Target, a bacterial sialate O-acetylesterase: MKKPILTALLLLAAAAVFAQSEYNFQRRSLFEKLPVTSKDIVFLGNSITDGGEWNELLANPRVKNRGISGDRSSWMLDRLDPIVGGQPRKLFLLIGTNDLAAGTPAAEVVANVRKIVERFQSESPRTKLYVQSVFPVNDSFKKYAAKHGRHDADIVAVNKGLQALCAEKGIVYIDLWTLLADKNGKLRADLTNDGLHLMGEGYIVWRDAVLPYVK

Starting design, a 70-residue minibinder: MRKFNRDDKEHIMAGARDIGESDDPDEQLAIMAYLREFVESNFEGRDAAVGYAMLDAIEEVLREFFPYFH

Here is the predicted structure of the unmutated complex.
């Protein structure tokens, strides 16, 4: 009885991870064909960035979406060339929640972000960099509770490390965590339907917070 | 080192199936060790990361069923 259930769970888990990597390759191959220029503003991130209609949210056709669903800071390091090469005017970085869900220590996430920002500072020094806090999650929603919902302390640790990194490097740190968290440090339940991703109103809250930096 | 492709995915999937169908803890551990070596020996960088992520997901499921996958 248990062997068919176990086998099915093993296969589903492995297949889901492979499907995520296929999507990543599809998206990065498209971005290699889409030029970034020195007039552009780039939003670089994971599924939460991927899901934003940034041109419409910000009323700005120069905003380029470089989010990839499921992305991690380590994977992001391997797709910087077409973005750095474009020398964008501004870059808004949001990454880390999928790293933590995969078991990556908070310090390693911060180290990977350091590598990303240092690459831009070295190879695209006129790009103004903005690092956004990793969002809170809400484990009262079942879908992501097991993978993401046990990392509240790790998210806080990453954000503390990112704030320190930004202070060290002269980079703007945007605290979205405080804005999106309820009184218990959980992603506001009115802004999500799965405890990880934002509903439309959540994108409006985010848009309003970043708009002064985008302009 | 080479690109991780669908044949490599199917190779790992076949290993996961063999683990799930095994009654022998030593066999299950040996298959897991083999899959780790397969990834280490054939891939680097992003391609290795894909393989390791699949194996980590497999091990997470196994830890729910068996204490010896700690």

The site follows a largely hydrophobic helical stretch of the target from Lys3 to Glu22 and extends to a more polar area that includes Arg28, Arg72, Trp75 and Lys147. The binder meets it mainly with helices 1 and 3. All structures and binding outcomes here are computational estimates, with no measurement behind them. Each step mutates the binder and is compared with the parent, the best design up to that point.

I58M changes a helix 3 isoleucine that rests on target Ala14. The mutant scores level with the parent and is not kept. Methionine also reaches target Leu10, with no evident benefit.

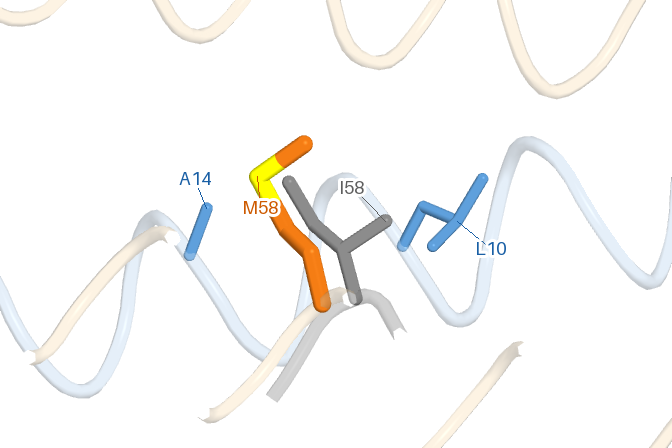
I58M beside target Leu10 and Ala14, with the old side chain gray, the new one orange and target residues blue. Throughout, dashed lines are the polar contacts of just the one model drawn; some don't hold up in repeat predictions, and the text doesn't count them.

In helix 1, R6M replaces an arginine that lies against target Phe18 and forms a salt bridge with Glu22. Predicted affinity is essentially unchanged, and the parent stays. Methionine keeps the Phe18 contact without the bridge, suggesting that this charge pair matters little.

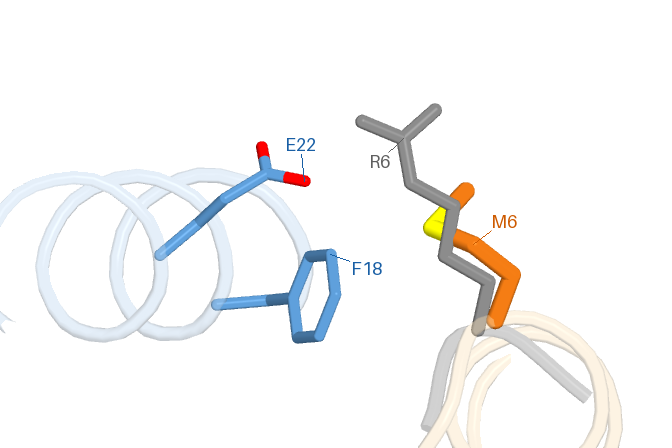
R6M with target Phe18 and Glu22.

M13I and A57E come together. Binder Met13 covers target Leu11, Ala14 and Ala15, while Ala57, in helix 3, touches Ala13. The pair is expected to hurt and is dropped. Ile13 retains only Ala15, and Glu57 adds target Val17 and a salt bridge to Lys147. Lost packing at 13 or crowding at 57 could be responsible.

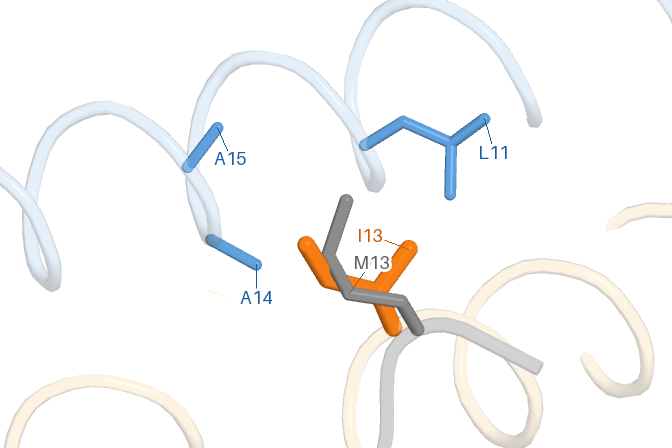
M13I with target Leu11, Ala14 and Ala15.

A49R and A57L enlarge two helix 3 alanines, one grazing target Trp75 and the other touching Ala13. The design scores below the parent and is discarded. Arg49 lies on Trp75 and pairs with target Asp78, and Leu57 gains Val17. Elsewhere, contacts with target Thr7, Leu9 and Arg150 disappear, so the added bulk may shift the binder.

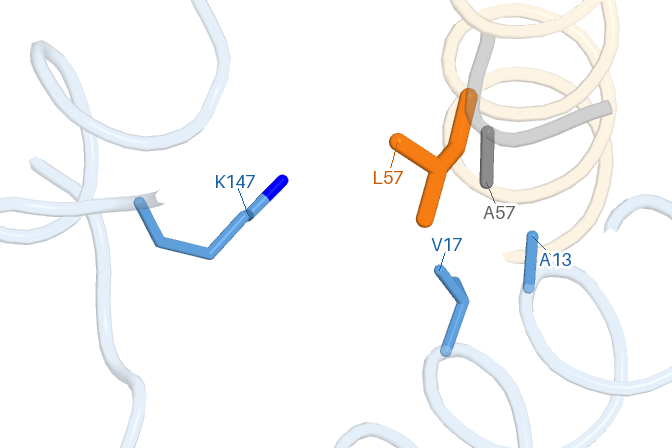
A57L with target Ala13, Val17 and Lys147.

E21P and E60D alter Glu21 in helix 1, which has a backbone hydrogen bond with target Lys3, and Glu60 in helix 3, which pairs with target Lys147 and Arg150. No real change in affinity is expected, and neither is kept. Proline preserves the backbone bond, while the shorter aspartate reaches only Lys147. The Arg150 bridge appears dispensable.

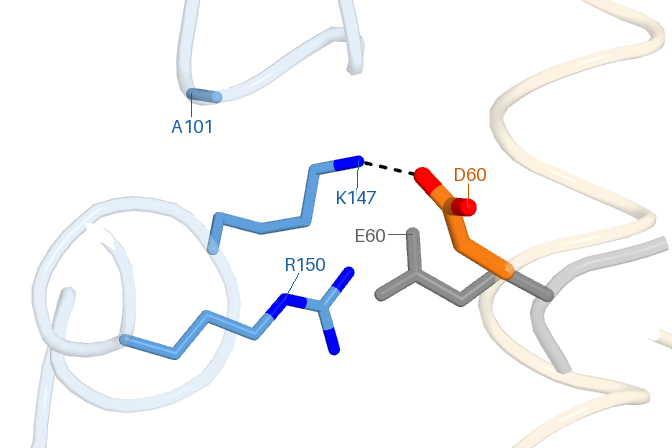
E60D with target Ala101, Lys147 and Arg150.

K9M and G20A both fall in helix 1, where Lys9 leans on target Phe18 and Gly20 has a backbone hydrogen bond with Thr7. The result scores about even with the parent, which stays. Met9 remains on Phe18, and Ala20 trades the hydrogen bond for packing against target Leu6 and Thr7. A methyl group seems to fit here.

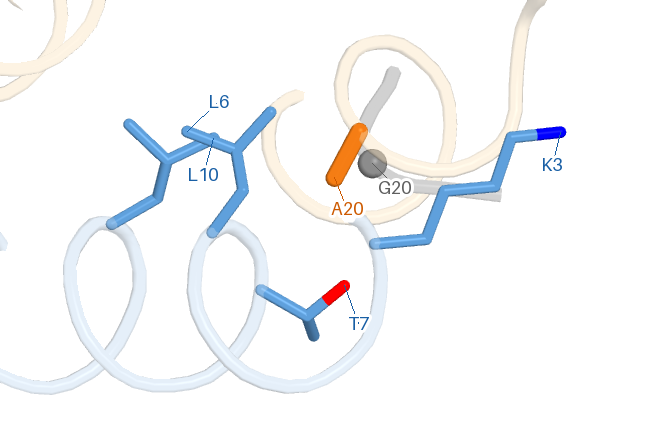
G20A with target Lys3, Leu6, Thr7 and Leu10.

F65L removes a helix 3 ring that sits on target Leu6 and Leu9. It is expected neither to help nor to hurt, and is set aside. Leucine touches target Met1 instead, so this end of the interface may tolerate different hydrophobic arrangements.

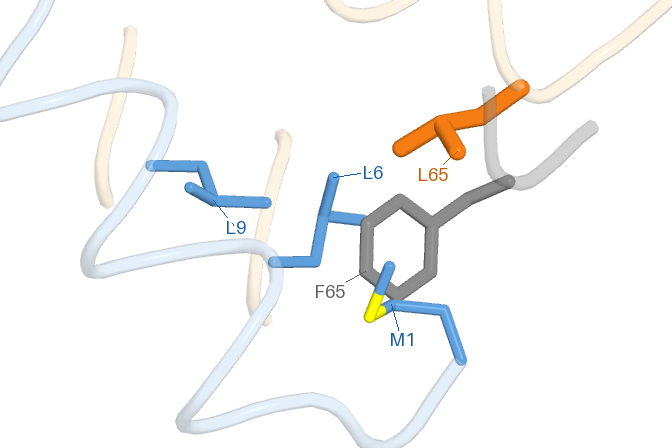
F65L with target Met1, Leu6 and Leu9.

K9M now appears alone, replacing the lysine against target Phe18. It scores about the same as the parent and is not retained. Methionine makes the same contact, which suggests the lysine's charge contributes little.

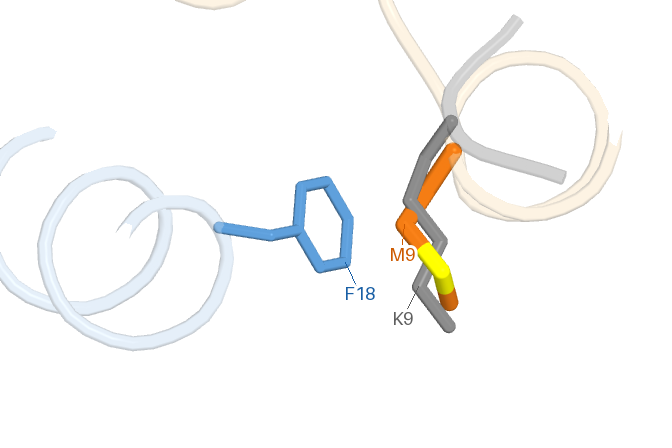
K9M with target Phe18.

K9N changes that lysine again, along with A53D, at a helix 3 alanine that only brushes target Val17 and Arg72. Together they are expected to enhance affinity, and this design becomes the parent. Asn9 still touches Phe18, while Asp53 forms a salt bridge with Arg72. The new charge pair is the likelier cause, although neither mutation is tested alone.

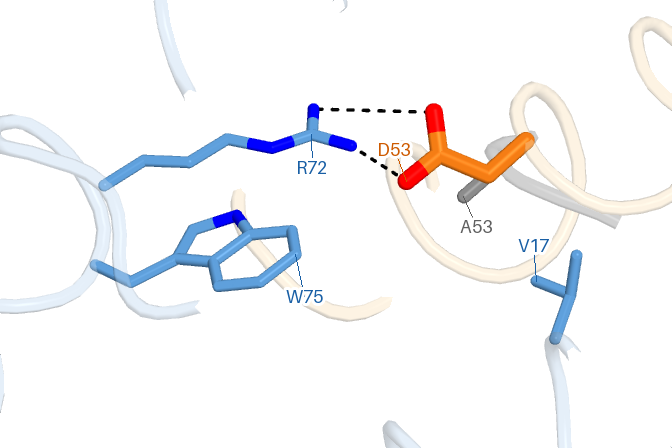
A53D with target Val17, Arg72 and Trp75.

G20F and L62M replace Gly20, in light contact with target Lys3, Leu6, Thr7 and Leu10, and Leu62 of helix 3, which rests on Leu10. The design scores far below the parent and is dropped. Its placement on the target is too uncertain to read contacts from. A space that takes alanine may be too tight for a phenyl ring, though L62M could share the blame.

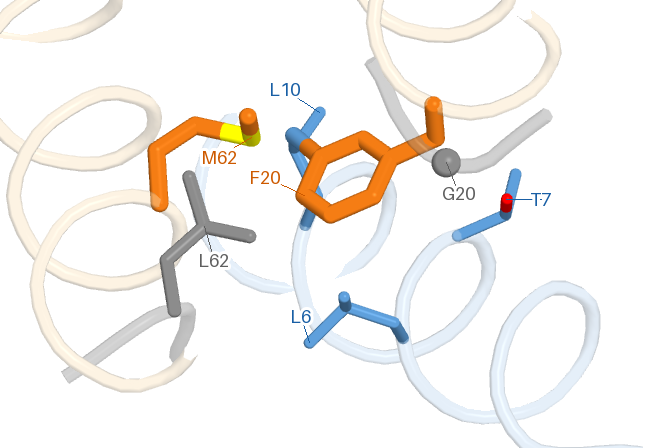
G20F and L62M with target Leu6, Thr7 and Leu10.

R46Q and V50I lie a turn apart in helix 3. In the parent, Arg46 contacts target Asn24, Phe25 and Trp75, and Val50 touches Ser21. The pair is expected to help and is carried forward. Gln46 hydrogen-bonds to Asn24 and Arg28 while staying on both aromatic rings, and Ile50 extends to Phe25. Arg46 sits close to target Arg28 in the starting model, so relief of repulsion is plausible, but the two mutations' effects cannot be separated.

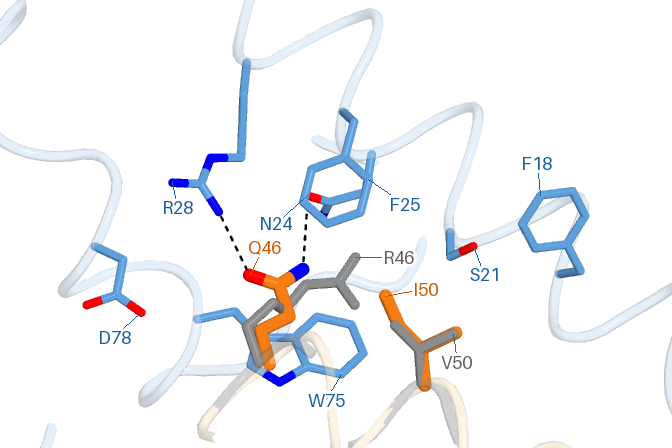
R46Q and V50I with target Phe18, Ser21, Asn24, Phe25, Arg28, Trp75 and Asp78.

A49R returns on its own, at an alanine that now sits against target Trp75. It is expected to reduce affinity and is not kept. Arginine holds on to Trp75, hydrogen-bonds to the backbone of target Ser74 and pairs with Asp78, so the contacts do not explain the loss. Placing a positive charge near target Arg72 may cost more than they return.

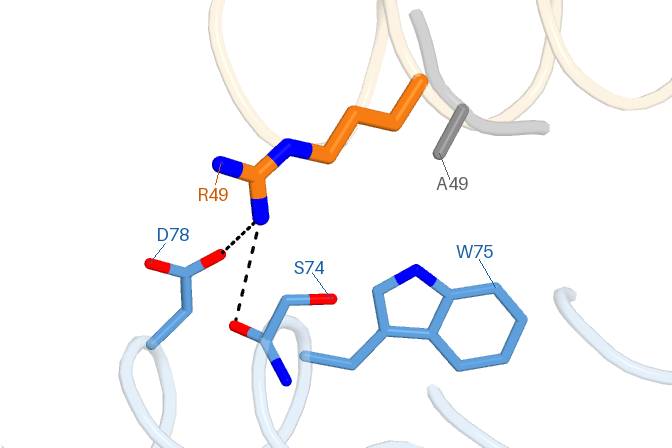
A49R with target Ser74, Trp75 and Asp78.

D47E lengthens a helix 3 aspartate that skims target Phe25, and D53N neutralizes the one paired with target Arg72. The combination is expected to hurt badly and is discarded. Glu47 settles against Phe25, but Asn53 only grazes Val17, Arg72 and Trp75. Since asparagine is about the size of aspartate, the missing charge is the likely cause, with a contribution from D47E still possible.

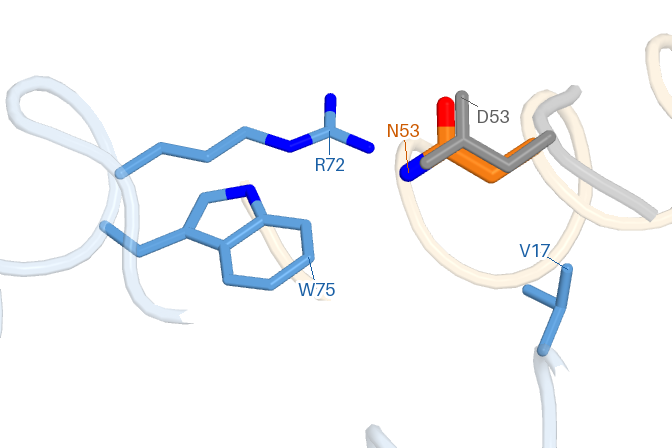
D53N with target Val17, Arg72 and Trp75.

A49D puts an acid in place of the alanine against target Trp75. It scores above the parent and takes its place. Asp49 keeps the packing, adds a hydrogen bond to Trp75 and joins binder Asp53 in pairing with target Arg72. With arginine and aspartate each tested alone here, the contrast suggests that this spot prefers a short, negative side chain.

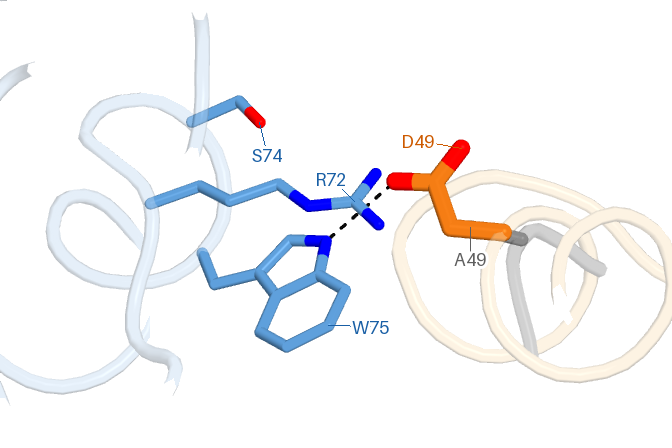
A49D with target Arg72, Ser74 and Trp75.

M13L and I58M swap hydrophobic residues that both touch target Ala14, with Met13 also on Leu11. Predicted affinity hardly moves, and the parent stands. Leu13 keeps only Leu11, while Met58 spans target Leu10 and Ala14. The packing seems to be redistributed without net gain.

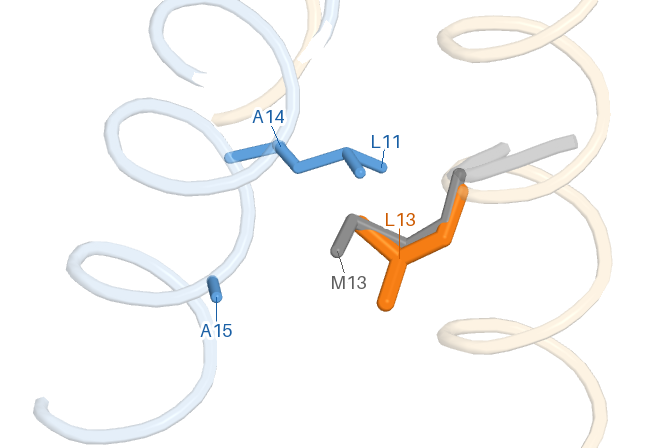
M13L with target Leu11, Ala14 and Ala15.

M13L alone replaces the methionine on target Leu11 and Ala14. It scores on a par with the parent and is not adopted. Leucine keeps both contacts and appears to be an adequate substitute.

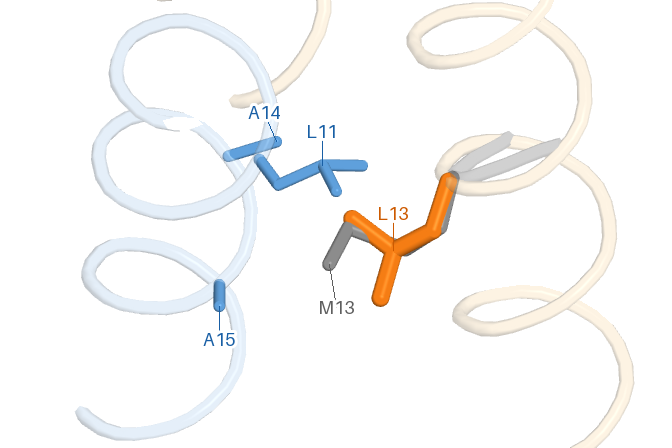
M13L with target Leu11, Ala14 and Ala15.

I58M is combined with E60D, in a parent where Ile58 rests on target Ala14 and Glu60 is only in slight contact with Lys147. Affinity is expected to stay about the same, so neither is carried forward. Met58 again adds target Leu10, and Asp60 forms a salt bridge with Lys147. As before, these contacts seem to make little difference.

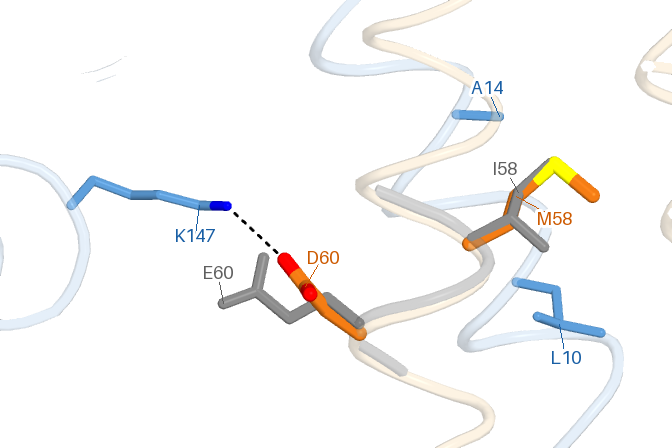
I58M and E60D with target Leu10, Ala14 and Lys147.

The best design overall carries K9N, R46Q, A49D, V50I and A53D. It scores far above the starting design, and its interface is predicted with confidence.

Final design: MRKFNRDDNEHIMAGARDIGESDDPDEQLAIMAYLREFVESNFEGQDADIGYDMLDAIEEVLREFFPYFH

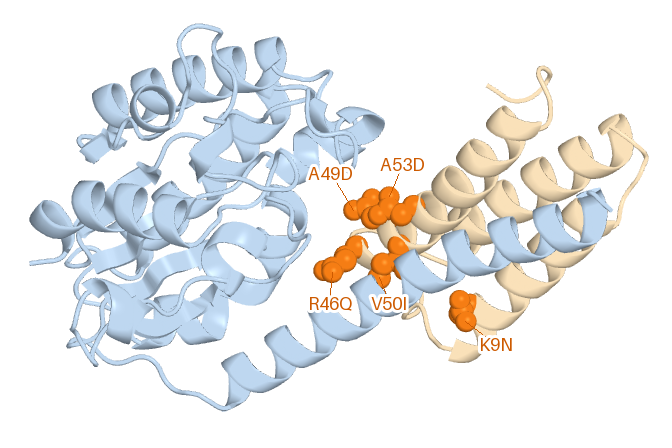
The final complex, with the target pale blue, the binder pale orange and side chains that differ from the start as orange spheres.

The predictions favor a binder that covers the target's hydrophobic helix and complements the positive area beside it. Binder Phe4, Met13, Ile19, Met54, Ile58, Val61, Leu62, Phe65 and Phe66 supply the cover from target Leu6 to Phe18. Conservative swaps at 13, 58 and 65 are mostly neutral, as are changes to the charge pairs at 6 and 60.

The clearest predicted gains lie in helix 3. Aspartates at 49 and 53 suit target Arg72, with Asp49 also bonding to Trp75. A neutral hydrogen-bonding glutamine at 46, facing target Asn24 and Arg28, is favored in combination with isoleucine at 50, against Ser21.

The predictions argue against arginine at 49. From paired mutations, and so less firmly, they also argue against losing the charge at 53, isoleucine at 13, a large side chain at 20 and anything bigger than alanine at 57.